The target is ADP-ribosyl cyclase/cyclic ADP-ribose hydrolase from Pentapetalae, possibly a single domain of it.

Target sequence: MTSTNTQIISYSPPSSSSSKSTHPFTYQVFLSFRGEDTRYGFTDHLYEALDSYGIRTFRDDEELQRGGVIESELLNAIEESKIFVIIFSKNYATSRWCLDELVKIFDCMATKQRLILPIFYHVDPSDVRKQSGCYEEAFLHHEKEADLEKKEKIQRWRIALTEAGNLAGYDLQNYG

Starting minibinder: NKNLEYIYYQSKVEEQIVKAFKQRLKWYKAAMKNAGEDDEEKKKEIREDYEYTIDLLNRMEEAVKKKKEKLEKAIQ

Structure prediction before any mutation:
């Protein structure tokens, strides 16, 4: 891209190198979300706020993840992030990408140096935990004509959602 | 007002992120106590992470405080 090599401060003229952080992790916050629901509203605004504070935040752009765009970049972001903010919205569970990502996040929890913060964005935590309500319809679709391999994948998705729904998180529906 | 509701929700999520960073500070303190006396490279890494996290918290807490003040004035 533009700057390389030396300073945090970015500017228009590309130079030979960008600024460097002495920080050992590339990301502090990882945002997991369904773009259809929240990209151009809640998530985008949260990202801009965190960025303005100087918090390096990964925003997984699912629209660019066609054809397995670099699973290694996703895994690196997950391994390099310290706080995972998962925005559970109406259509979160319709996305195989989001569900695969969620499973990978929970697989990395074995390190115990990571924090998961579920945000229940206009969805009931019990629907996430039980895959009921709008999440029930998503799983009926995933299960349609599923072979054995897909059924095992779906089970891992359900386990991850149940674990996330049991975590202490922030439920936006409790305010209003 | 929809804009106030949106700002409110965002500020609440940011408060939770502040709490998460504060939990990480506790983990860095514990890691420093558990580091071996001769593991100076590990101690340096932990210290750098701690100081960086403090800097982020100072910026976040100031910003979250300002958002809450705007909300309180707007709600009356």
């Amino acid at each position: 891209m533009t700057s390389t090599n030396t300073q945090i401060i970015s500017y228009s003229p590309p130079s030979s190198s960008s600024s460097k952080s002495t920080h050992p992790f590339t990301y502090q916050v990882f945002l997991s979300f369904r773009g259809e629901d929240t990209r151009y509203g809640f998530t985008d605004h949260l990202y801009e706020a965190l960025d303005s504070y100087g918090i390096r935040t990964f925003r997984d752009d699912e629209e660019l993840q066609r054809g397995g765009v670099i699973e290694s970049e996703l895994l690196n972001a997950i391994e390099e992030s310290k706080i995972f903010v998962i925005i559970f919205s109406k259509n979160y569970a319709t996305s195989r990408w989001c569900l695969d990502e969620l499973v990978k996040i929970f697989d990395c929890m074995a390190t115990k140096q990571r924090l998961i913060l579920p945000i229940f964005y206009h969805v009931d935590p019990s629907d996430v935990r039980k895959q009921s309500g709008c999440y029930e319809e998503a799983f009926l679709h995933h299960e349609k004509e599923a072979d054995l391999e897909k059924k095992e994948k779906i089970q891992r998705w359900r386990i991850a959602l149940t674990e996330a729904g049991n975590l202490a998180g922030y439920d936006l529906q409790n305010y209003g | 007002n929809k804009n106030l509701e949106y700002i409110y929700y965002q500020s609440k999520v940011e408060e939770q992120i502040v709490k998460a960073f504060k939990q990480r500070l506790k983990w860095y303190k514990a890691a420093m106590k558990n580091a071996g006396e001769d593991d100076e490279e590990k101690k340096k890494e932990i210290r750098e992470d701690y100081e960086y996290t403090i800097d982020l918290l100072n910026r976040m807490e100031e910003a979250v405080k300002k958002k809450k003040e705007k909300l309180e004035k707007a709600i009356q």

All structures and binding changes here are computed, not measured, and come from a model that judges predicted interfaces.

Step 1 makes the binder mutation R24Y, and predicted affinity increases. On the binder's first helix, arginine sits near the like charge of target K82 and hydrogen-bonds to the backbone of target Q113. Tyrosine bonds to the backbones of both and rests against target K82, Q113 and L115. Replacing charge repulsion with an aromatic contact probably accounts for the gain. This design becomes the running best.

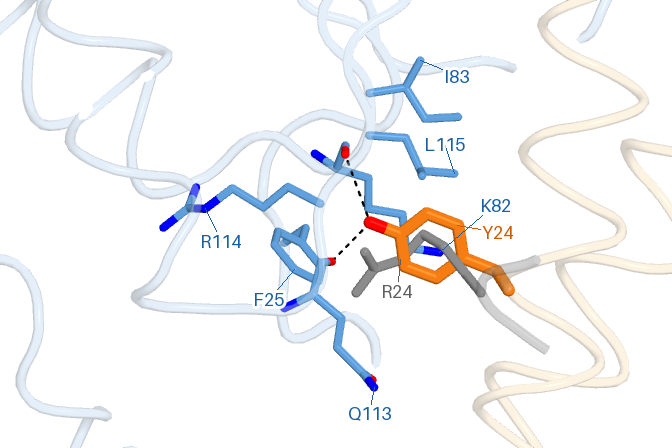
R24Y near target K82, Q113 and L115, with the old side chain gray, the new one orange and target residues blue. The close-ups each come from a single predicted structure, whose polar contacts are dashed; the text goes by what most predictions agree on, which may be fewer bonds.

Step 2 combines Y9V, V13L and E45Y, and the design is predicted to bind more weakly. Valine leaves the tyrosine's partners, target F42, Y121 and H122, for target L172 and Y175, and binder E5 loses its hydrogen bond to target H122. These losses may outweigh the new contacts of L13 with target V85 and of Y45 with target Y11 and P24.

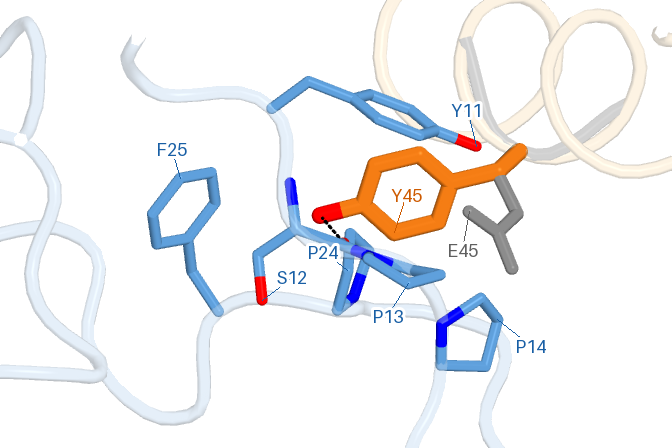
E45Y near target Y11 and P24, with the old binder overlaid on the new pose.

Step 3, with K19R, Y24L and Y28A, underperforms in silico. Leucine still touches target K82 and L115 but cannot make the tyrosine's hydrogen bonds, and alanine removes the bond from binder Y28 to target K82. R19 has no lasting partner. Lost polar anchoring is a plausible cause, though no mutation is isolated.

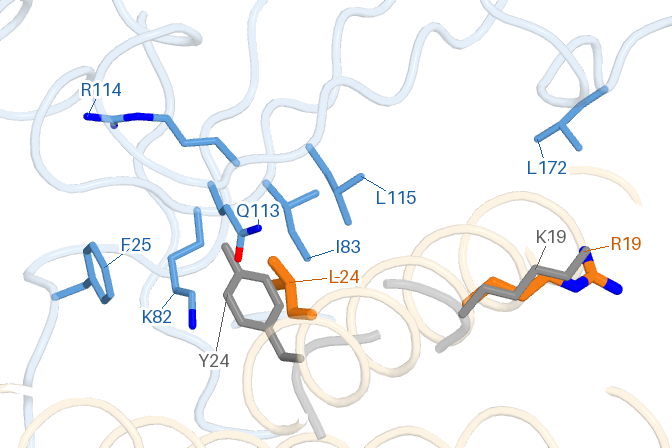
Y24L and K19R with target K82, I83, L115 and L172.

Step 4 tests K19I alone, and predicted affinity is lower. Lysine only grazes target D171 and L172, and isoleucine makes no stable contact. A weak attraction to the aspartate may be lost, but the contacts explain little.

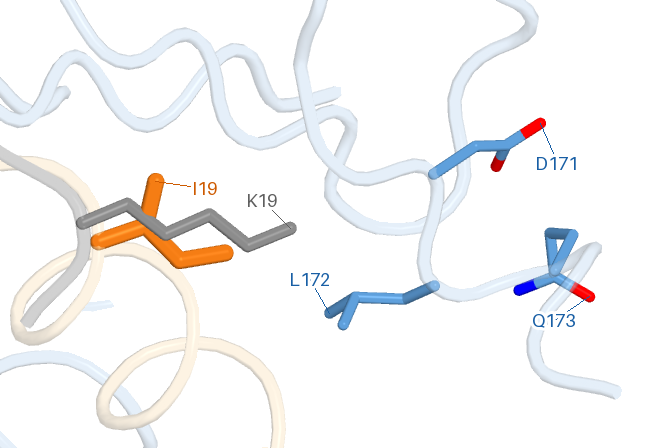
K19I beside target D171, L172 and Q173.

In step 5, Q10Y is predicted to impair binding. Tyrosine keeps the glutamine's contact with target F42 and adds target H45, but the pose shifts. Binder Y6 leaves target G41 and F42, and binder E5 no longer bonds to target H122. The ring may be too bulky to fit without displacing its neighbours.

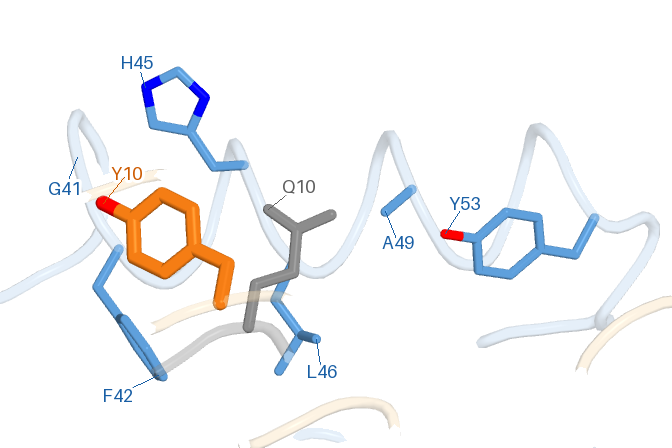
Q10Y beside target G41, F42 and H45.

Step 6 introduces V13A, and predicted affinity is about unchanged. Alanine retains the valine's contact with target L46 but no longer reaches target I119. Binder A20 meanwhile meets target L117, and binder Y52 meets target Q28, which may compensate. The running best still carries only R24Y.

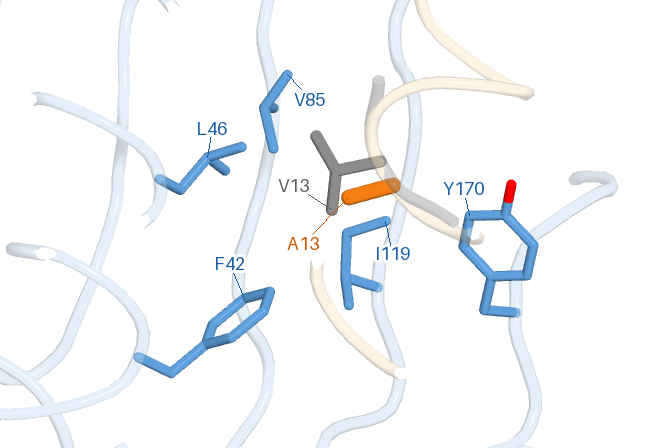
V13A among target F42, L46 and I119.

With E14S, Q16M and E41M in step 7, predicted affinity decreases. The shorter serine gives up the glutamate's hydrogen bond to target Y53 and hardly reaches its ring. M16 exchanges target L117 and L172 for target I119, G169 and Y170, while position 41 stays off the interface. Either change at the interface could be responsible.

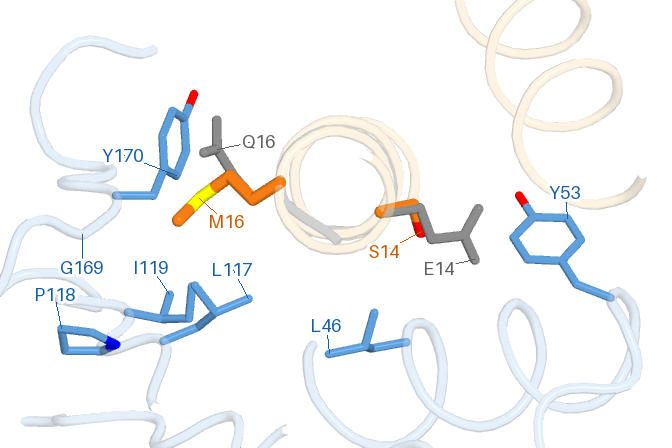
Q16M and E14S with target Y53, L117, I119 and Y170.

Step 8, L56V on the second helix, leaves predicted binding much the same and is not kept. Valine holds on to target I55 and releases target Q28, which binder Y52 picks up, so similar surface seems to stay covered.

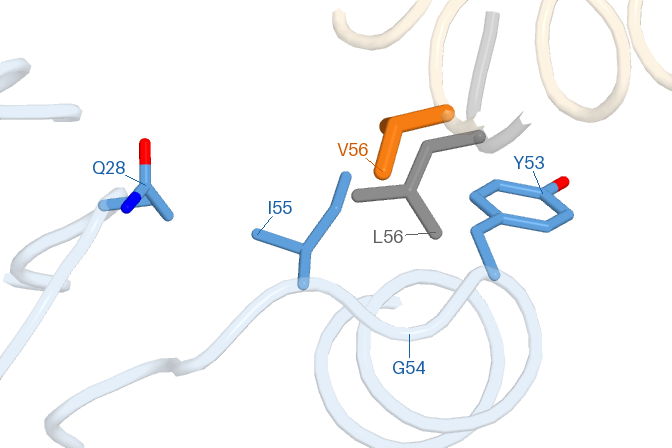
L56V beside target Q28 and I55.

Step 9 makes F21L, which performs about as well as the running best in silico and is set aside. Phenylalanine spans target Q28, I55 and I83, whereas leucine reaches only I83. The ring's extra reach apparently adds little.

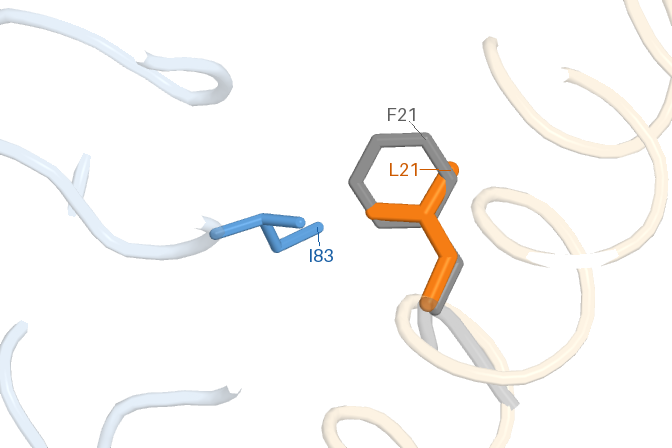
F21L near target I83, with the old binder overlaid on the new pose.

In step 10, E45I makes no clear difference to predicted affinity. Glutamate merely brushes target S21, while isoleucine lies against target P24. This loop contact seems to be worth little, and the mutation is dropped.

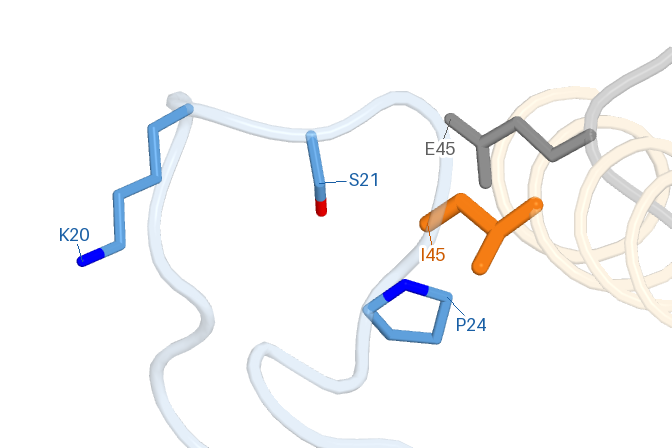
E45I beside target K20, S21 and P24.

Step 11 brings together E5Q, A20Y and W27M, and the design is predicted to bind far more weakly. Y20 extends beyond alanine's contact with target I83 to target L115, I116 and L117. However, Q5 loses the bond to target H122, and methionine only skims target Q113 and L115, where tryptophan rested. Binder Y24 and Y28 also lose their hydrogen bonds around target K82 and Q113. The new ring may wedge this region apart, though its effect cannot be separated from the others.

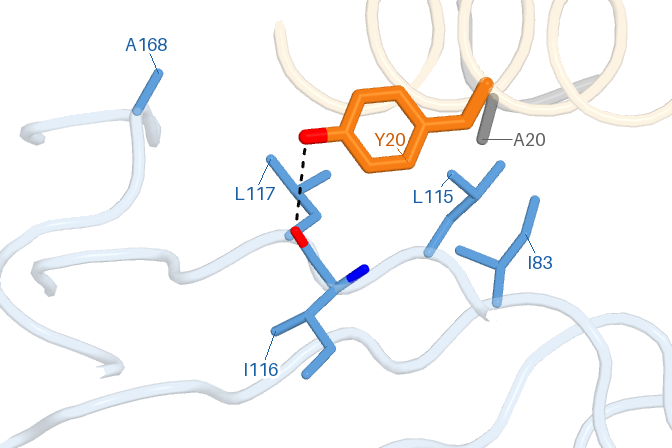
A20Y among target I83, L115, I116 and L117.

Step 12 tries Q16L, and predicted affinity holds roughly level. The side chain moves from target L117 and L172 to target Y170, while binder Y8 and Y9 gain contact with target Y175. The trade appears even, and the running best stands.

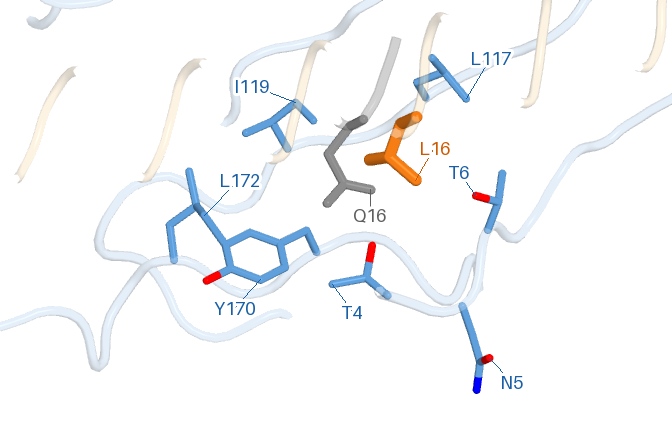
Q16L near target L117, Y170 and L172.

Step 13 applies E14K, I17K and L56V, with little net change in predicted binding. K14 loses target Y53, K17 leaves the hydrophobic target residues L50 and V85, and V56 meets target Q28 and I83. The pose shifts and brings binder K2 onto target Y40 and G41, perhaps offsetting the losses. None of these mutations is carried forward.

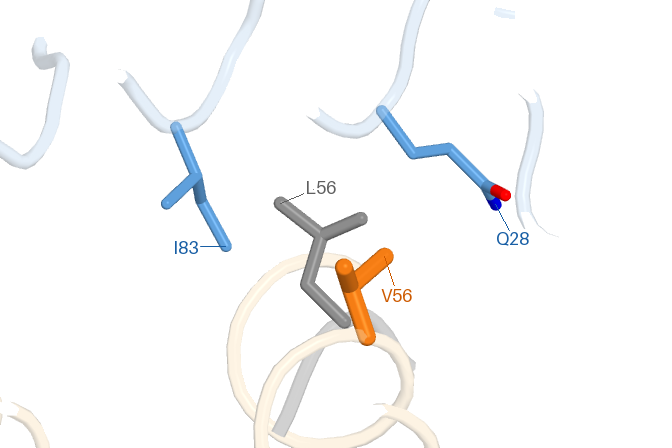
L56V near target Q28 and I83, with the old binder overlaid on the new pose.

Step 14 combines E5D, Q10L and R59K, and the design is predicted to bind more tightly. Aspartate preserves the hydrogen bond to target H122. Leucine covers target H45 and L46 as well as F42, the glutamine's partner. K59 leans on target Y53, whose backbone the arginine had bonded. A medium-sized nonpolar side chain at position 10 plausibly suits this largely hydrophobic patch, but the credit belongs to the group. All three join R24Y in the running best.

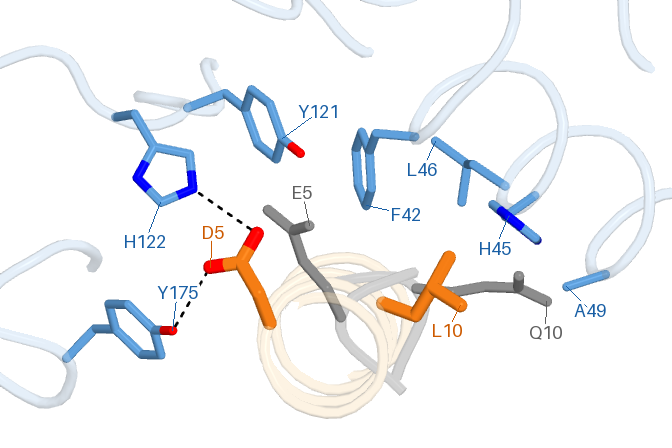
Q10L and E5D with target F42, H45, L46 and H122.

After K19I, Y28F and A31G in step 15, predicted affinity is much lower. Lacking a hydroxyl, F28 cannot bond to target K82. I19 scarcely reaches target I8, and G31 has no target partner, though glycine may loosen the helix. Farther away, binder D5 and Y9 both lose their bonds to target H122. Weakening both ends of the helix's contact could explain the large drop.

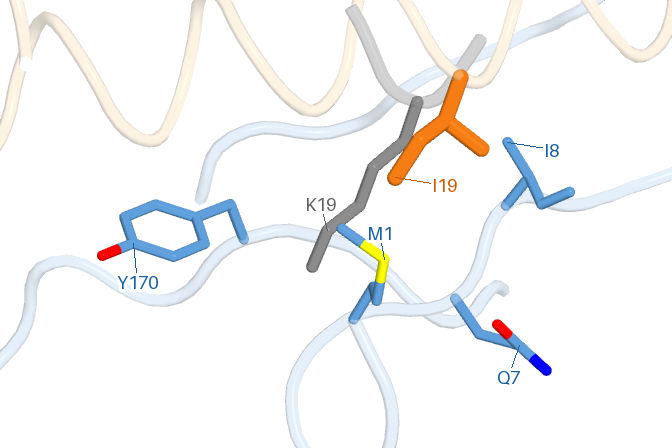
K19I near target Q7, I8 and Y170.

Step 16, with L4E, K19I and L25G, outperforms the running best in silico. Binder positions 4 and 25 make no stable target contact before or after, but the pose shifts. I19 now lies against target Y170 and D171, where lysine had no partner. Binder D5, Q16 and A20 gain packing with target H122, P118 and L115, respectively. In exchange, binder L10 leaves target H45 and L46, and binder E14 loses its bond to target Y53. Since K19I accompanies lower predicted affinity in steps 4 and 15, any benefit from it probably depends on the other mutations and the pose. All three are carried forward.

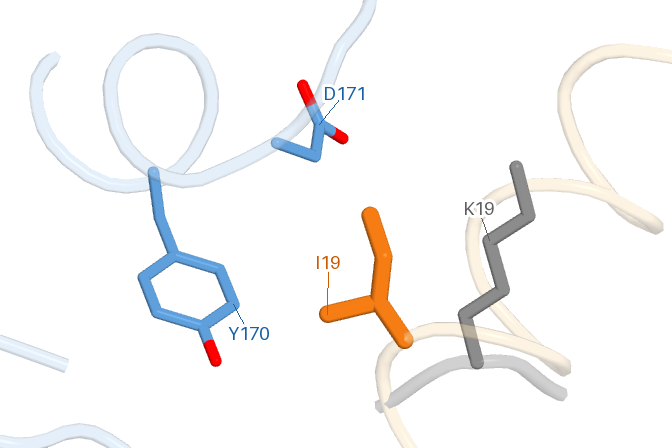
K19I near target Y170 and D171, with the old binder overlaid on the new pose.

Step 17 makes Q16K, which is about neutral for predicted binding and is not kept. The pose shifts, and lysine stays against target L117 and P118 without the glutamine's hydrogen bond to target D171, suggesting that this bond is dispensable.

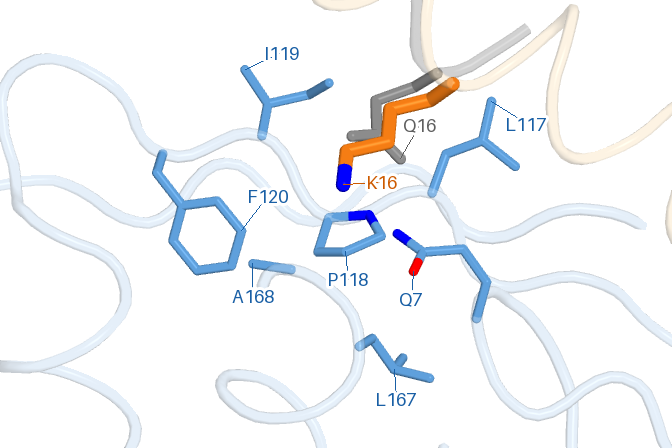
Q16K beside target L117 and P118.

Step 18 introduces E15M, Q16R and K67E, and predicted affinity stays about the same. Arginine forms a salt bridge with target D171 and hydrogen bonds with target Q7 and P118, while M15 only grazes target D171. E67 keeps a bond to target H45 but loses the lysine's salt bridge with target E48. The gains and losses may cancel, and the running best is unchanged.

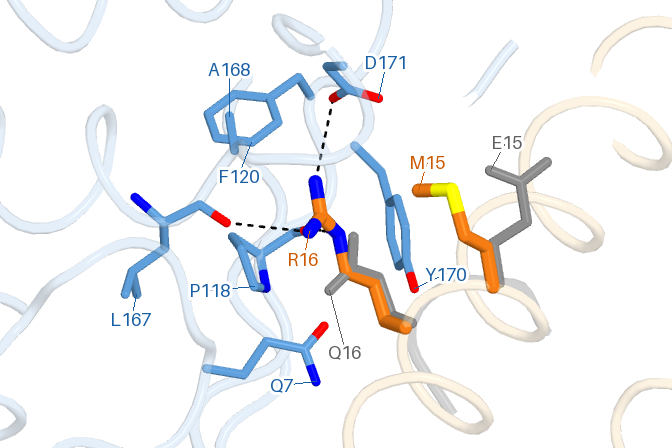
Q16R and E15M with target Q7, P118 and D171.

The overall best is the design from step 16, carrying L4E, E5D, Q10L, K19I, R24Y, L25G and R59K. Its predicted affinity is far higher than the starting design's, and its interface is modelled with confidence.

Final sequence: NKNEDYIYYLSKVEEQIVIAFKQYGKWYKAAMKNAGEDDEEKKKEIREDYEYTIDLLNKMEEAVKKKKEKLEKAIQ

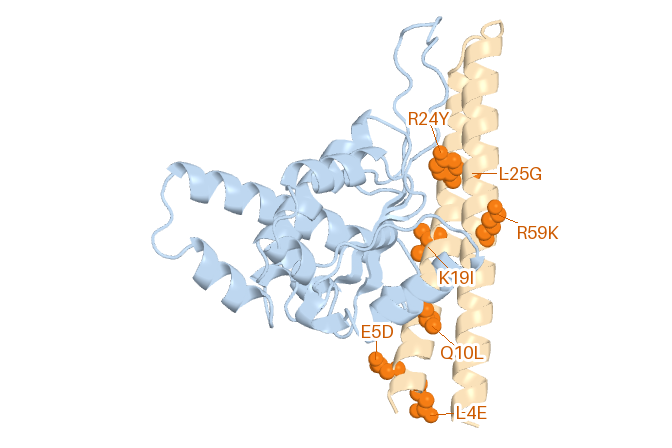
The whole final complex, with the target pale blue, the binder pale orange and side chains that differ from the start as orange spheres.

The predictions favor a binder whose first helix is anchored at two sites. At one, an acidic residue at position 5 hydrogen-bonds to target H122, while aromatic Y6 and Y9 and nonpolar L10 gather around target F42. At the other, Y24 and W27 offer rings that can also hydrogen-bond, suiting the patch of target K82, Q113 and L115. Tyrosine at 24 has the clearest support, as the only mutation predicted to improve binding on its own. Between these sites, binder V13, I19 and A20 supply small to medium nonpolar contacts, and position 16 accepts several long side chains.

On the second helix of the final model, hydrophobic L56, L57, M60 and A63 cover the target surface around L50, I55 and I83. Complementary charges flank them, with binder D49 meeting target K82 and binder K67 meeting target E48. Most of these positions are untested individually.

The predictions disfavor a positive charge at binder position 24, next to target K82, and a bulky ring at position 10. With less certainty, because the mutations come in groups, they also disfavor a large side chain at 20 and replacing the aromatic hydrogen-bond donors at 9, 24, 27 or 28. Whenever a step breaks the bond between binder position 5 and target H122, predicted affinity falls, even with new contacts elsewhere.